Interviewer: The target is a bacterial colicin, possibly just one domain, and the binder is a nanobody, numbered sequentially along its chain.

Target: MKSIPHWLRIWIQSALIGEIYPSIRAIAVKFTDSKEFTLRYYLEKEPTDFDRESCSMVMTEILANTSSKEEIKKVKEECFFSDKLLRDIDVLDGLVFARREYEIEK

Starting binder: QLQLVESGGGLVQAGGSLRLSCTASGSYKSIGWFRQGPGKEREFVAVINARGGNTYYVDSVKGRFTISRDNAKNTLYLQMNSLKSEDTAVYYCAALGRTGLRNKMYWGKGTRVTVSS

Folding the sequences together gives this model.
């Protein structure tokens, strides 16, 4: 999570309390030098309006907690279906949630 | 359960001002304004935390729009100054509340703002 400021990490973590549900496989975030924030859900099924609204609820709480010195200029919400192994997904600037997924290796 | 009623939309010329209001029927964690322009997806405009005065504005409205609230009336305001044609949209009040053990997003019906050039 190299490029995510500590103040933003705190607000992301706070906003996710109580917002994780079984079809969320992972949540990735990106924060650019131009202060554009991306919140990406990787889902086990095709996204529905419920999933998009859930992502918007988390984004809303993150934005509501920022101060005037904690600037976010632009936001992007992404909800994707993915059937890739979690080690193979694009983690952006890092994951803030990863569902425990059992792999049969032995 | 949480109800949000918007008012204050209308037709205004570019450079003009409008003030939107949203009255909430109960408590919330955060509340804000979204908008959906013709042929566009709904987007964040401004949001305010219920506890403090923390505010967020999308860059395109920063310096022109002011979000505020009157706790005694449980009412949210959006003061929109220096309006531009690209501000034309249906504006929605939205609040993040808690029902039982989880959060829920509550939406108003929207109020139309039309900015003519």
């Amino acid at each position: 999570m190299k490029s995510i400021p500590h103040w933003l990490r705190i607000w992301i973590q706070s906003a996710l309390i109580g917002e994780i549900y079984p079809s969320i496989r992972a949540i990735a975030v990106k924060f650019t030098d131009s202060k554009e924030f991306t919140l990406r859900y990787y889902l086990e099924k095709e996204p529905t309006d419920f999933d998009r609204e859930s992502c918007s609820m988390v984004m809303t709480e993150i934005l509501a907690n920022t101060s005037s010195k904690e600037e976010i200029k632009k936001v992007k919400e992404e909800c994707f279906f993915s059937d890739k192994l979690l080690r193979d997904i694009d983690v952006l600037d890092g994951l803030v949630f990863a569902r425990r997924e059992y792999e049969i290796e032995k | 359960q949480l109800q949000l009623v918007e008012s204050g939309g209308g037709l205004v010329q570019a450079g003009g001002s409008l003030r939107l209001s949203c009255t909430a029927s109960g408590s919330y964690k955060s509340i804000g304004w979204f908008r959906q322009g013709p042929g566009k997806e709904r987007e964040f405009v401004a949001v305010i935390n219920a506890r403090g005065g923390n505010t967020y504005y999308v860059d395109s409205v920063k310096g022109r729009f002011t979000i505020s609230r009157d706790n005694a009336k449980n009412t949210l305001y959006l003061q929109m100054n220096s309006l531009k044609s690209e501000d034309t949209a249906v504006y929605y009040c939205a609040a993040l509340g808690r029902t039982g053990l989880r959060n829920k997003m509550y939406w108003g019906k929207g109020t139309r703002v039309t900015v003519s050039s």

Where does the nanobody sit?

Designer: Mainly along the target's helical stretch from Glu53 to Asn65, reaching loop residues such as Glu19 and Ile72. All structures and changes in binding here are computed, not measured.

Interviewer: Each mutant makes one binder swap in the working design, the best so far. Would Met105Ile disrupt binding?

Designer: Yes, predicted binding falls. Met105 lies against the target's Glu53, Ser56 and Met57, while the mutant has no reliable placement. A shorter, branched side chain may fit that surface poorly. Methionine stays.

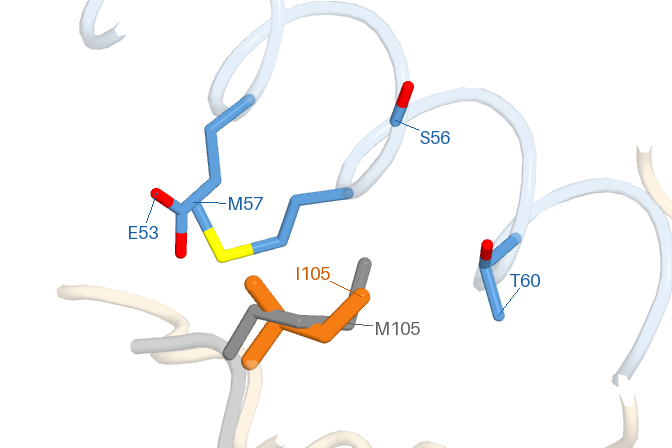
Met105Ile, with the old side chain gray, the new one orange, and target residues Glu53, Ser56, Met57 and Thr60 blue. The close-ups each come from a single predicted structure, whose polar contacts are dashed; the discussion ignores those that don't recur across predictions.

Interviewer: Is Asn54Tyr bad news for binding?

Designer: Yes, binding is expected to suffer. Asn54 hydrogen-bonds to the backbone of target Asn65 and rests on Thr66. A bulky ring may not suit that spot, though the mutant's pose is too uncertain to tell. We keep asparagine.

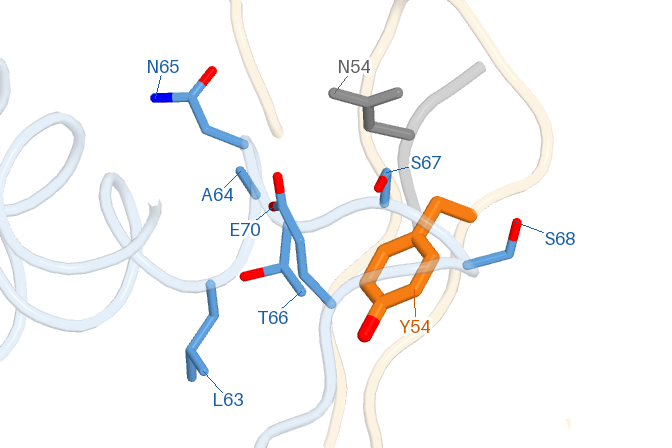
Asn54Tyr beside target residues Ala64, Asn65, Thr66 and Ser67.

Interviewer: Does Ser30Ile make the nanobody bind better?

Designer: No, it is predicted to bind worse, so serine remains. Ser30 only grazes the target's Thr60 and Ala64, and isoleucine yields no dependable pose. Such light contacts don't explain the loss.

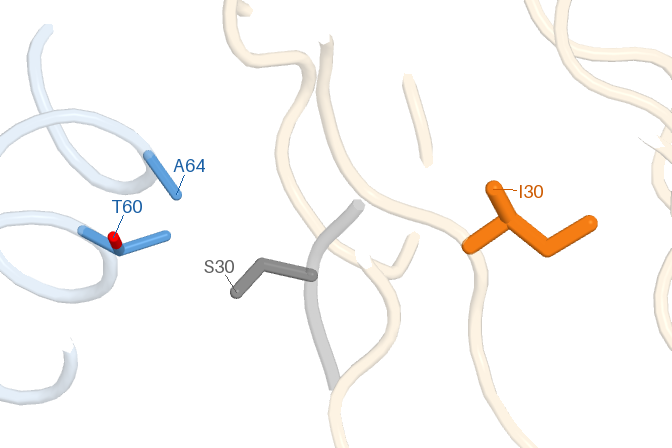
Ser30Ile laid onto the earlier design's pose, near target Thr60 and Ala64.

Interviewer: Would Asn103Leu disrupt binding?

Designer: No, it enhances predicted binding and joins the working design. Asn103 touches and hydrogen-bonds to target Glu19. Leucine still touches Glu19, bonds to it through the backbone, and also reaches the target's Met57 and Glu61. That wider nonpolar packing probably helps. Nearby, binder Leu96 gains contact with target Thr60, while binder Met105 loses target Glu53.

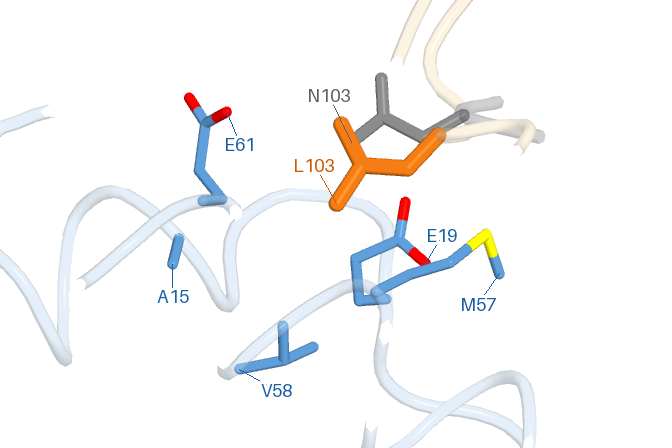
Asn103Leu among target residues Glu19, Met57, Val58 and Glu61.

Interviewer: Does Tyr56Val hurt?

Designer: Yes, modelled binding weakens, and tyrosine stays. Binder Tyr56 lies on the target's Leu63 and Ile72 and hydrogen-bonds to the Ile72 backbone. Valine retains only Leu63, apparently lacking the reach. Binder Asn49 and Asn54 gain contacts, but binder Trp107 loses a hydrogen bond to target Glu53.

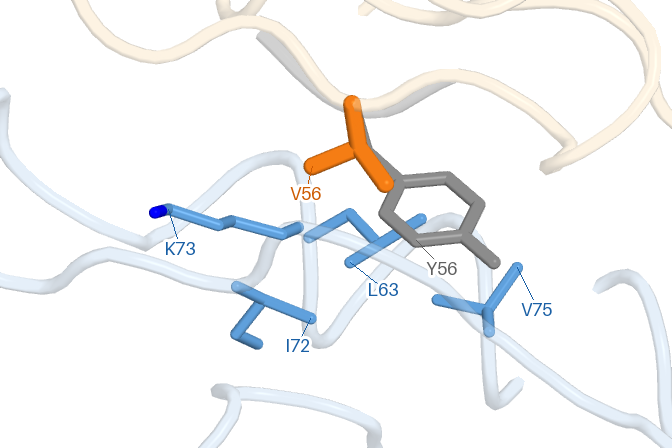
Tyr56Val near target Leu63 and Ile72, with the old binder laid onto the new pose.

Interviewer: Does Tyr56Glu improve binding?

Designer: No, it is predicted to bind far worse and is set aside. Where tyrosine spans the target's Leu63 and Ile72, glutamate gives no trustworthy arrangement. Placing a charge against those nonpolar side chains is probably costly.

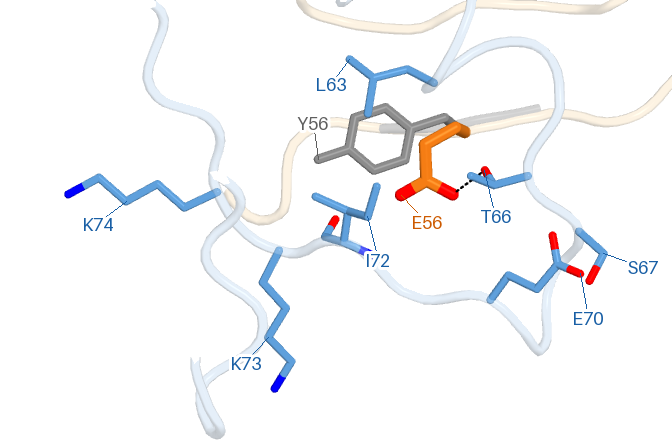
Tyr56Glu with target residues Leu63, Thr66, Glu70 and Ile72.

Interviewer: Would Asn49Val interfere with binding?

Designer: Yes, severely in the prediction, so asparagine stays. In the working design, Asn49 merely brushes the target's Ala64 and Asn65, yet the valine mutant cannot be placed with confidence. The contacts leave so large a drop unexplained.

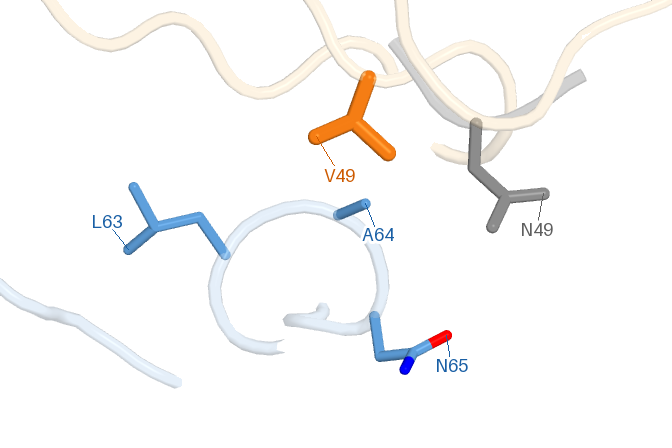
Asn49Val next to target Leu63, Ala64 and Asn65.

Interviewer: Is Leu103Tyr bad news?

Designer: No, predicted binding is about the same, and leucine remains. Tyrosine gives up leucine's backbone hydrogen bond and packing, only skimming target Glu19 and Met57, and binder Tyr56 loses its bond to target Ile72. New contacts may compensate: binder Lys29 and Ser30 with target Glu61, and binder Phe44 with target Met59.

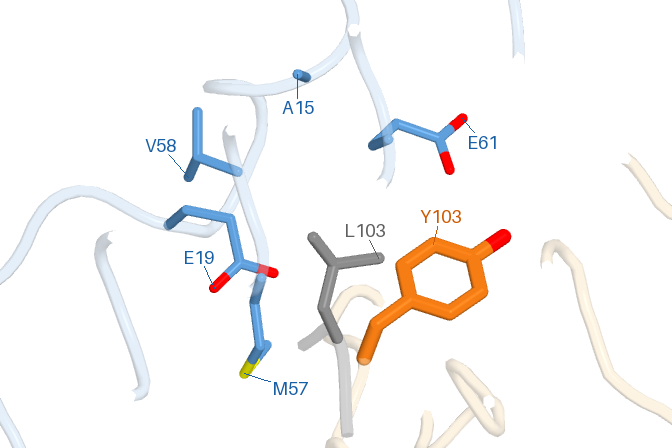
Leu103Tyr among target residues Glu19, Met57, Val58 and Glu61.

Interviewer: Does Val47Lys strengthen binding?

Designer: No, computed binding drops sharply. Val47 sits against the target's Leu63 and Ala64, and with lysine no convincing pose emerges. This nonpolar patch likely has trouble accommodating a long, charged side chain. We keep valine.

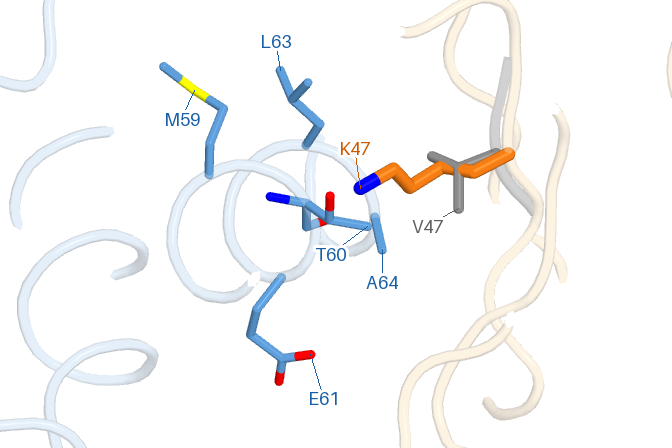
Val47Lys laid onto the earlier design's pose, near target Thr60, Leu63 and Ala64.

Interviewer: Would Met105Arg disrupt binding?

Designer: No, it greatly enhances predicted binding and is carried forward. Methionine here simply rests on the target's Met57 and Thr60. Arginine forms a salt bridge with target Glu53, hydrogen-bonds to Ser56 and Thr60, and lies along Ser56 and Met57. Its long stem seems to preserve packing while its charged tip satisfies the polar neighbours.

Elsewhere, binder Arg98 gains a hydrogen bond to the backbone of target Ile17, and binder Leu103 reaches target Val58, though binder Trp107 loses its bond to target Glu53.

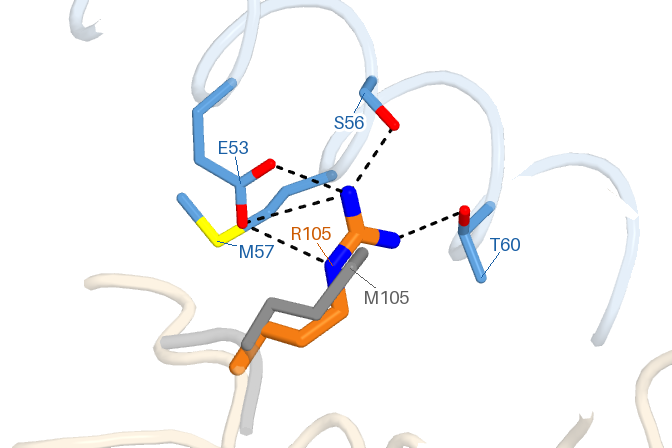
Met105Arg with target residues Glu53, Ser56, Met57 and Thr60.

Interviewer: Is Tyr56Ile harmful?

Designer: Yes, binding is expected to decline, so tyrosine stays. Isoleucine touches target Leu63 but loses both the packing and the hydrogen bond at Ile72. Binder Asn54 also shifts its bond from target Asn65 to Thr66. Being hydrophobic seems insufficient here.

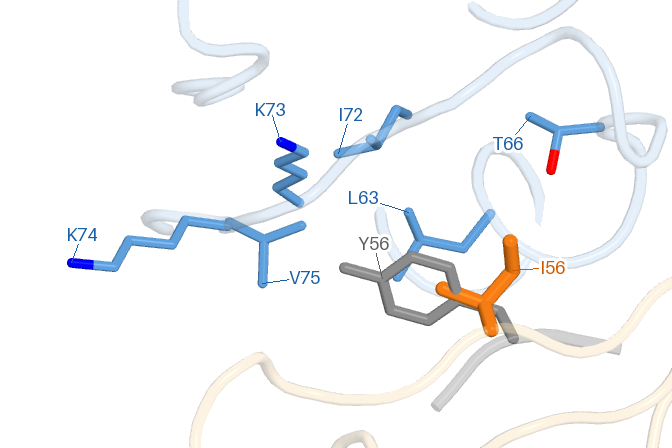
Tyr56Ile beside target Leu63, Thr66, Ile72 and Lys73.

Interviewer: Does Leu96Tyr make it bind better?

Designer: No, predicted binding is far worse, and we keep leucine. Leu96 nestles against the target's Met57, Thr60 and Glu61, whereas tyrosine holds only Thr60. Binder Arg105 also loses its packing against target Ser56 and its bond to Thr60. The larger ring may unsettle the fit along the helix, despite gains that include a salt bridge from binder Arg102 to target Glu19.

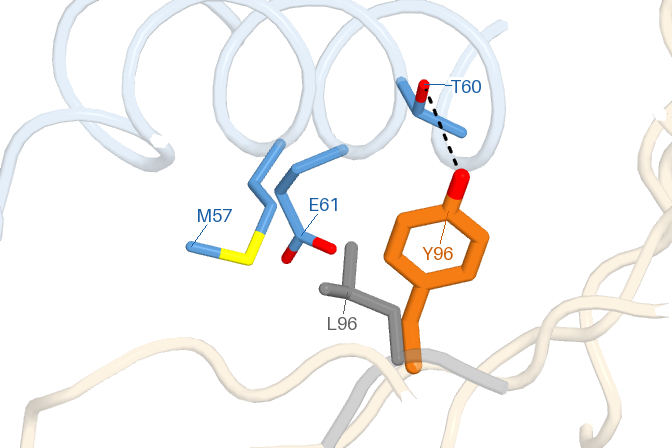
Leu96Tyr with target residues Met57, Thr60 and Glu61.

Interviewer: Would Tyr56Leu weaken binding?

Designer: Yes, modelled binding falls, so tyrosine remains. Leucine keeps target Leu63 and picks up Lys73 and Val75, but loses tyrosine's hold on Ile72. Binder Phe44 and Val47 lose contact with target Leu63 and Ala64 respectively. New hydrogen bonds from binder Asn49 to the target backbone apparently don't make up the difference.

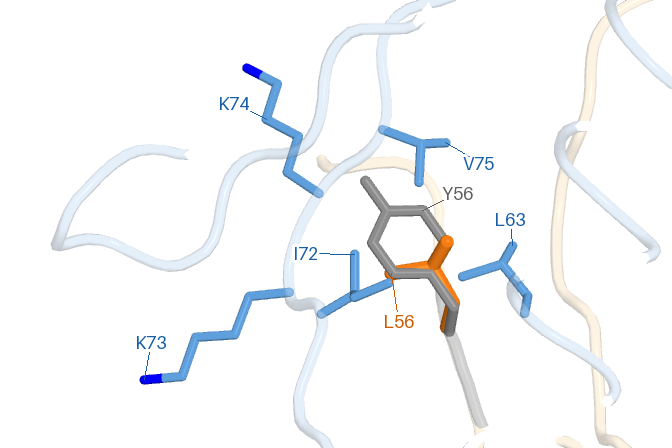
Tyr56Leu near target Leu63, Ile72, Lys73 and Val75, with the old binder laid onto the new pose.

Interviewer: Is Leu103Asn, restoring the starting residue, bad news?

Designer: Yes, predicted binding suffers, and leucine stays. Asparagine keeps the backbone hydrogen bond to target Glu19 but sheds the packing against Glu19, Met57, Val58 and Glu61. Binder Arg98 also loses its bond to target Ile17. This again suggests that a larger, less polar side chain suits the position.

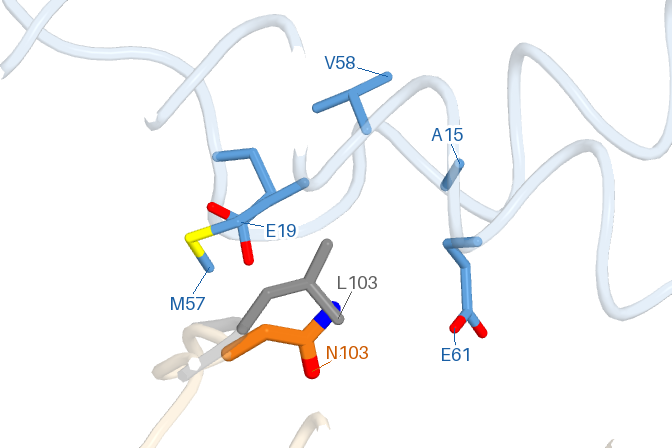
Leu103Asn among target residues Glu19, Met57, Val58 and Glu61.

Interviewer: Does Gly52Thr improve binding?

Designer: Yes, predicted binding goes up, and threonine enters the working design. Neither residue makes a consistent target contact, and binder Asn54 loses its bond to the backbone of target Asn65, so the contacts don't account for the gain. Threonine might stiffen the binder's loop, but that is conjecture.

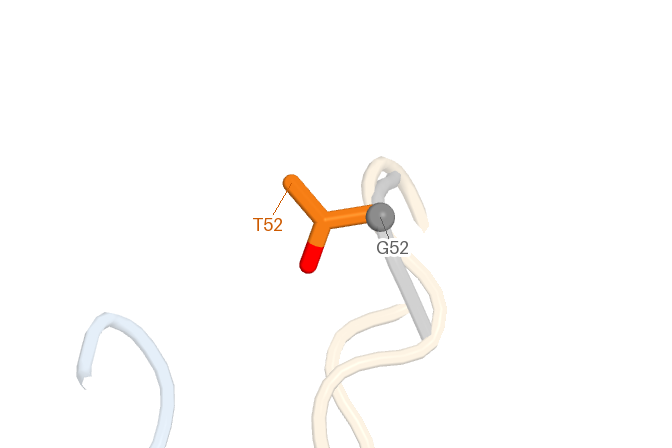
Gly52Thr, with no target residue close enough to be drawn.

Interviewer: Would Arg105Ser disrupt binding?

Designer: Yes, computed binding drops, so arginine stays. Serine hydrogen-bonds to target Glu53 and touches Met57, but lacks arginine's salt bridge and its bonds to target Ser56 and Thr60. Binder Arg98 and Leu103 lose contacts too. Although binder Arg42 and Trp107 now engage target Glu53, they seem unable to replace the long side chain.

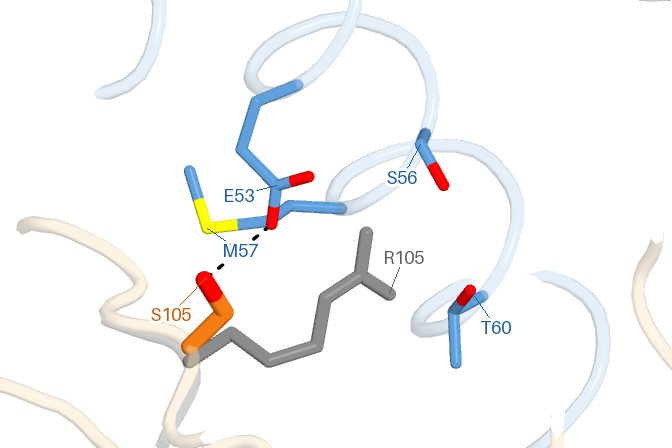
Arg105Ser with target residues Glu53, Ser56, Met57 and Thr60.

Interviewer: Which design ranks highest overall?

Designer: The one carrying Gly52Thr, Asn103Leu and Met105Arg. It is predicted to bind far better than the start, with a confidently modelled interface.

Its sequence: QLQLVESGGGLVQAGGSLRLSCTASGSYKSIGWFRQGPGKEREFVAVINARTGNTYYVDSVKGRFTISRDNAKNTLYLQMNSLKSEDTAVYYCAALGRTGLRLKRYWGKGTRVTVSS

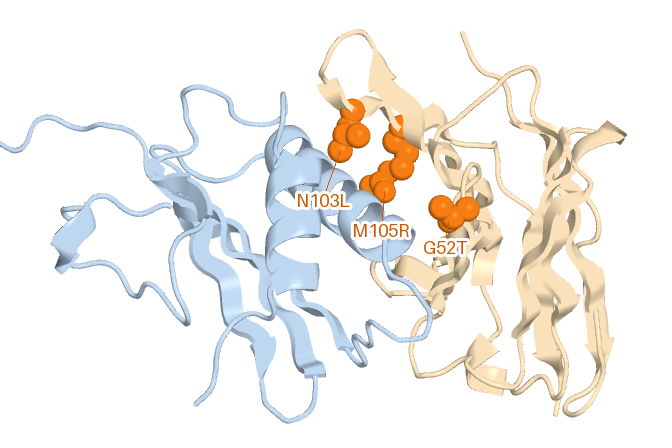
The whole final complex, with the target pale blue, the binder pale orange, and side chains that differ from the start as orange spheres.

Interviewer: So what does this target want from a binder?

Designer: The predictions favor arginine at binder position 105, pairing with target Glu53 and bonding to Ser56 and Thr60. Beside it, they favor leucines at 96 and 103 over the target's Met57 and Glu61. Tyrosine is tolerated at 103 but very costly at 96.

Farther along, binder Phe44 and Val47 cover the target's nonpolar Leu63 and Ala64, while binder Tyr56 spans target Leu63 and Ile72 and bonds to the latter's backbone. The predictions also favor keeping binder Asn49 and Asn54, which hydrogen-bond around the helix's end, and having threonine at 52, for unclear reasons.

They argue against lysine at binder position 47 or glutamate at 56, where charge would meet a nonpolar patch. They also disfavor aliphatic replacements for Tyr56, isoleucine at 30, asparagine at 103, and short side chains at 105.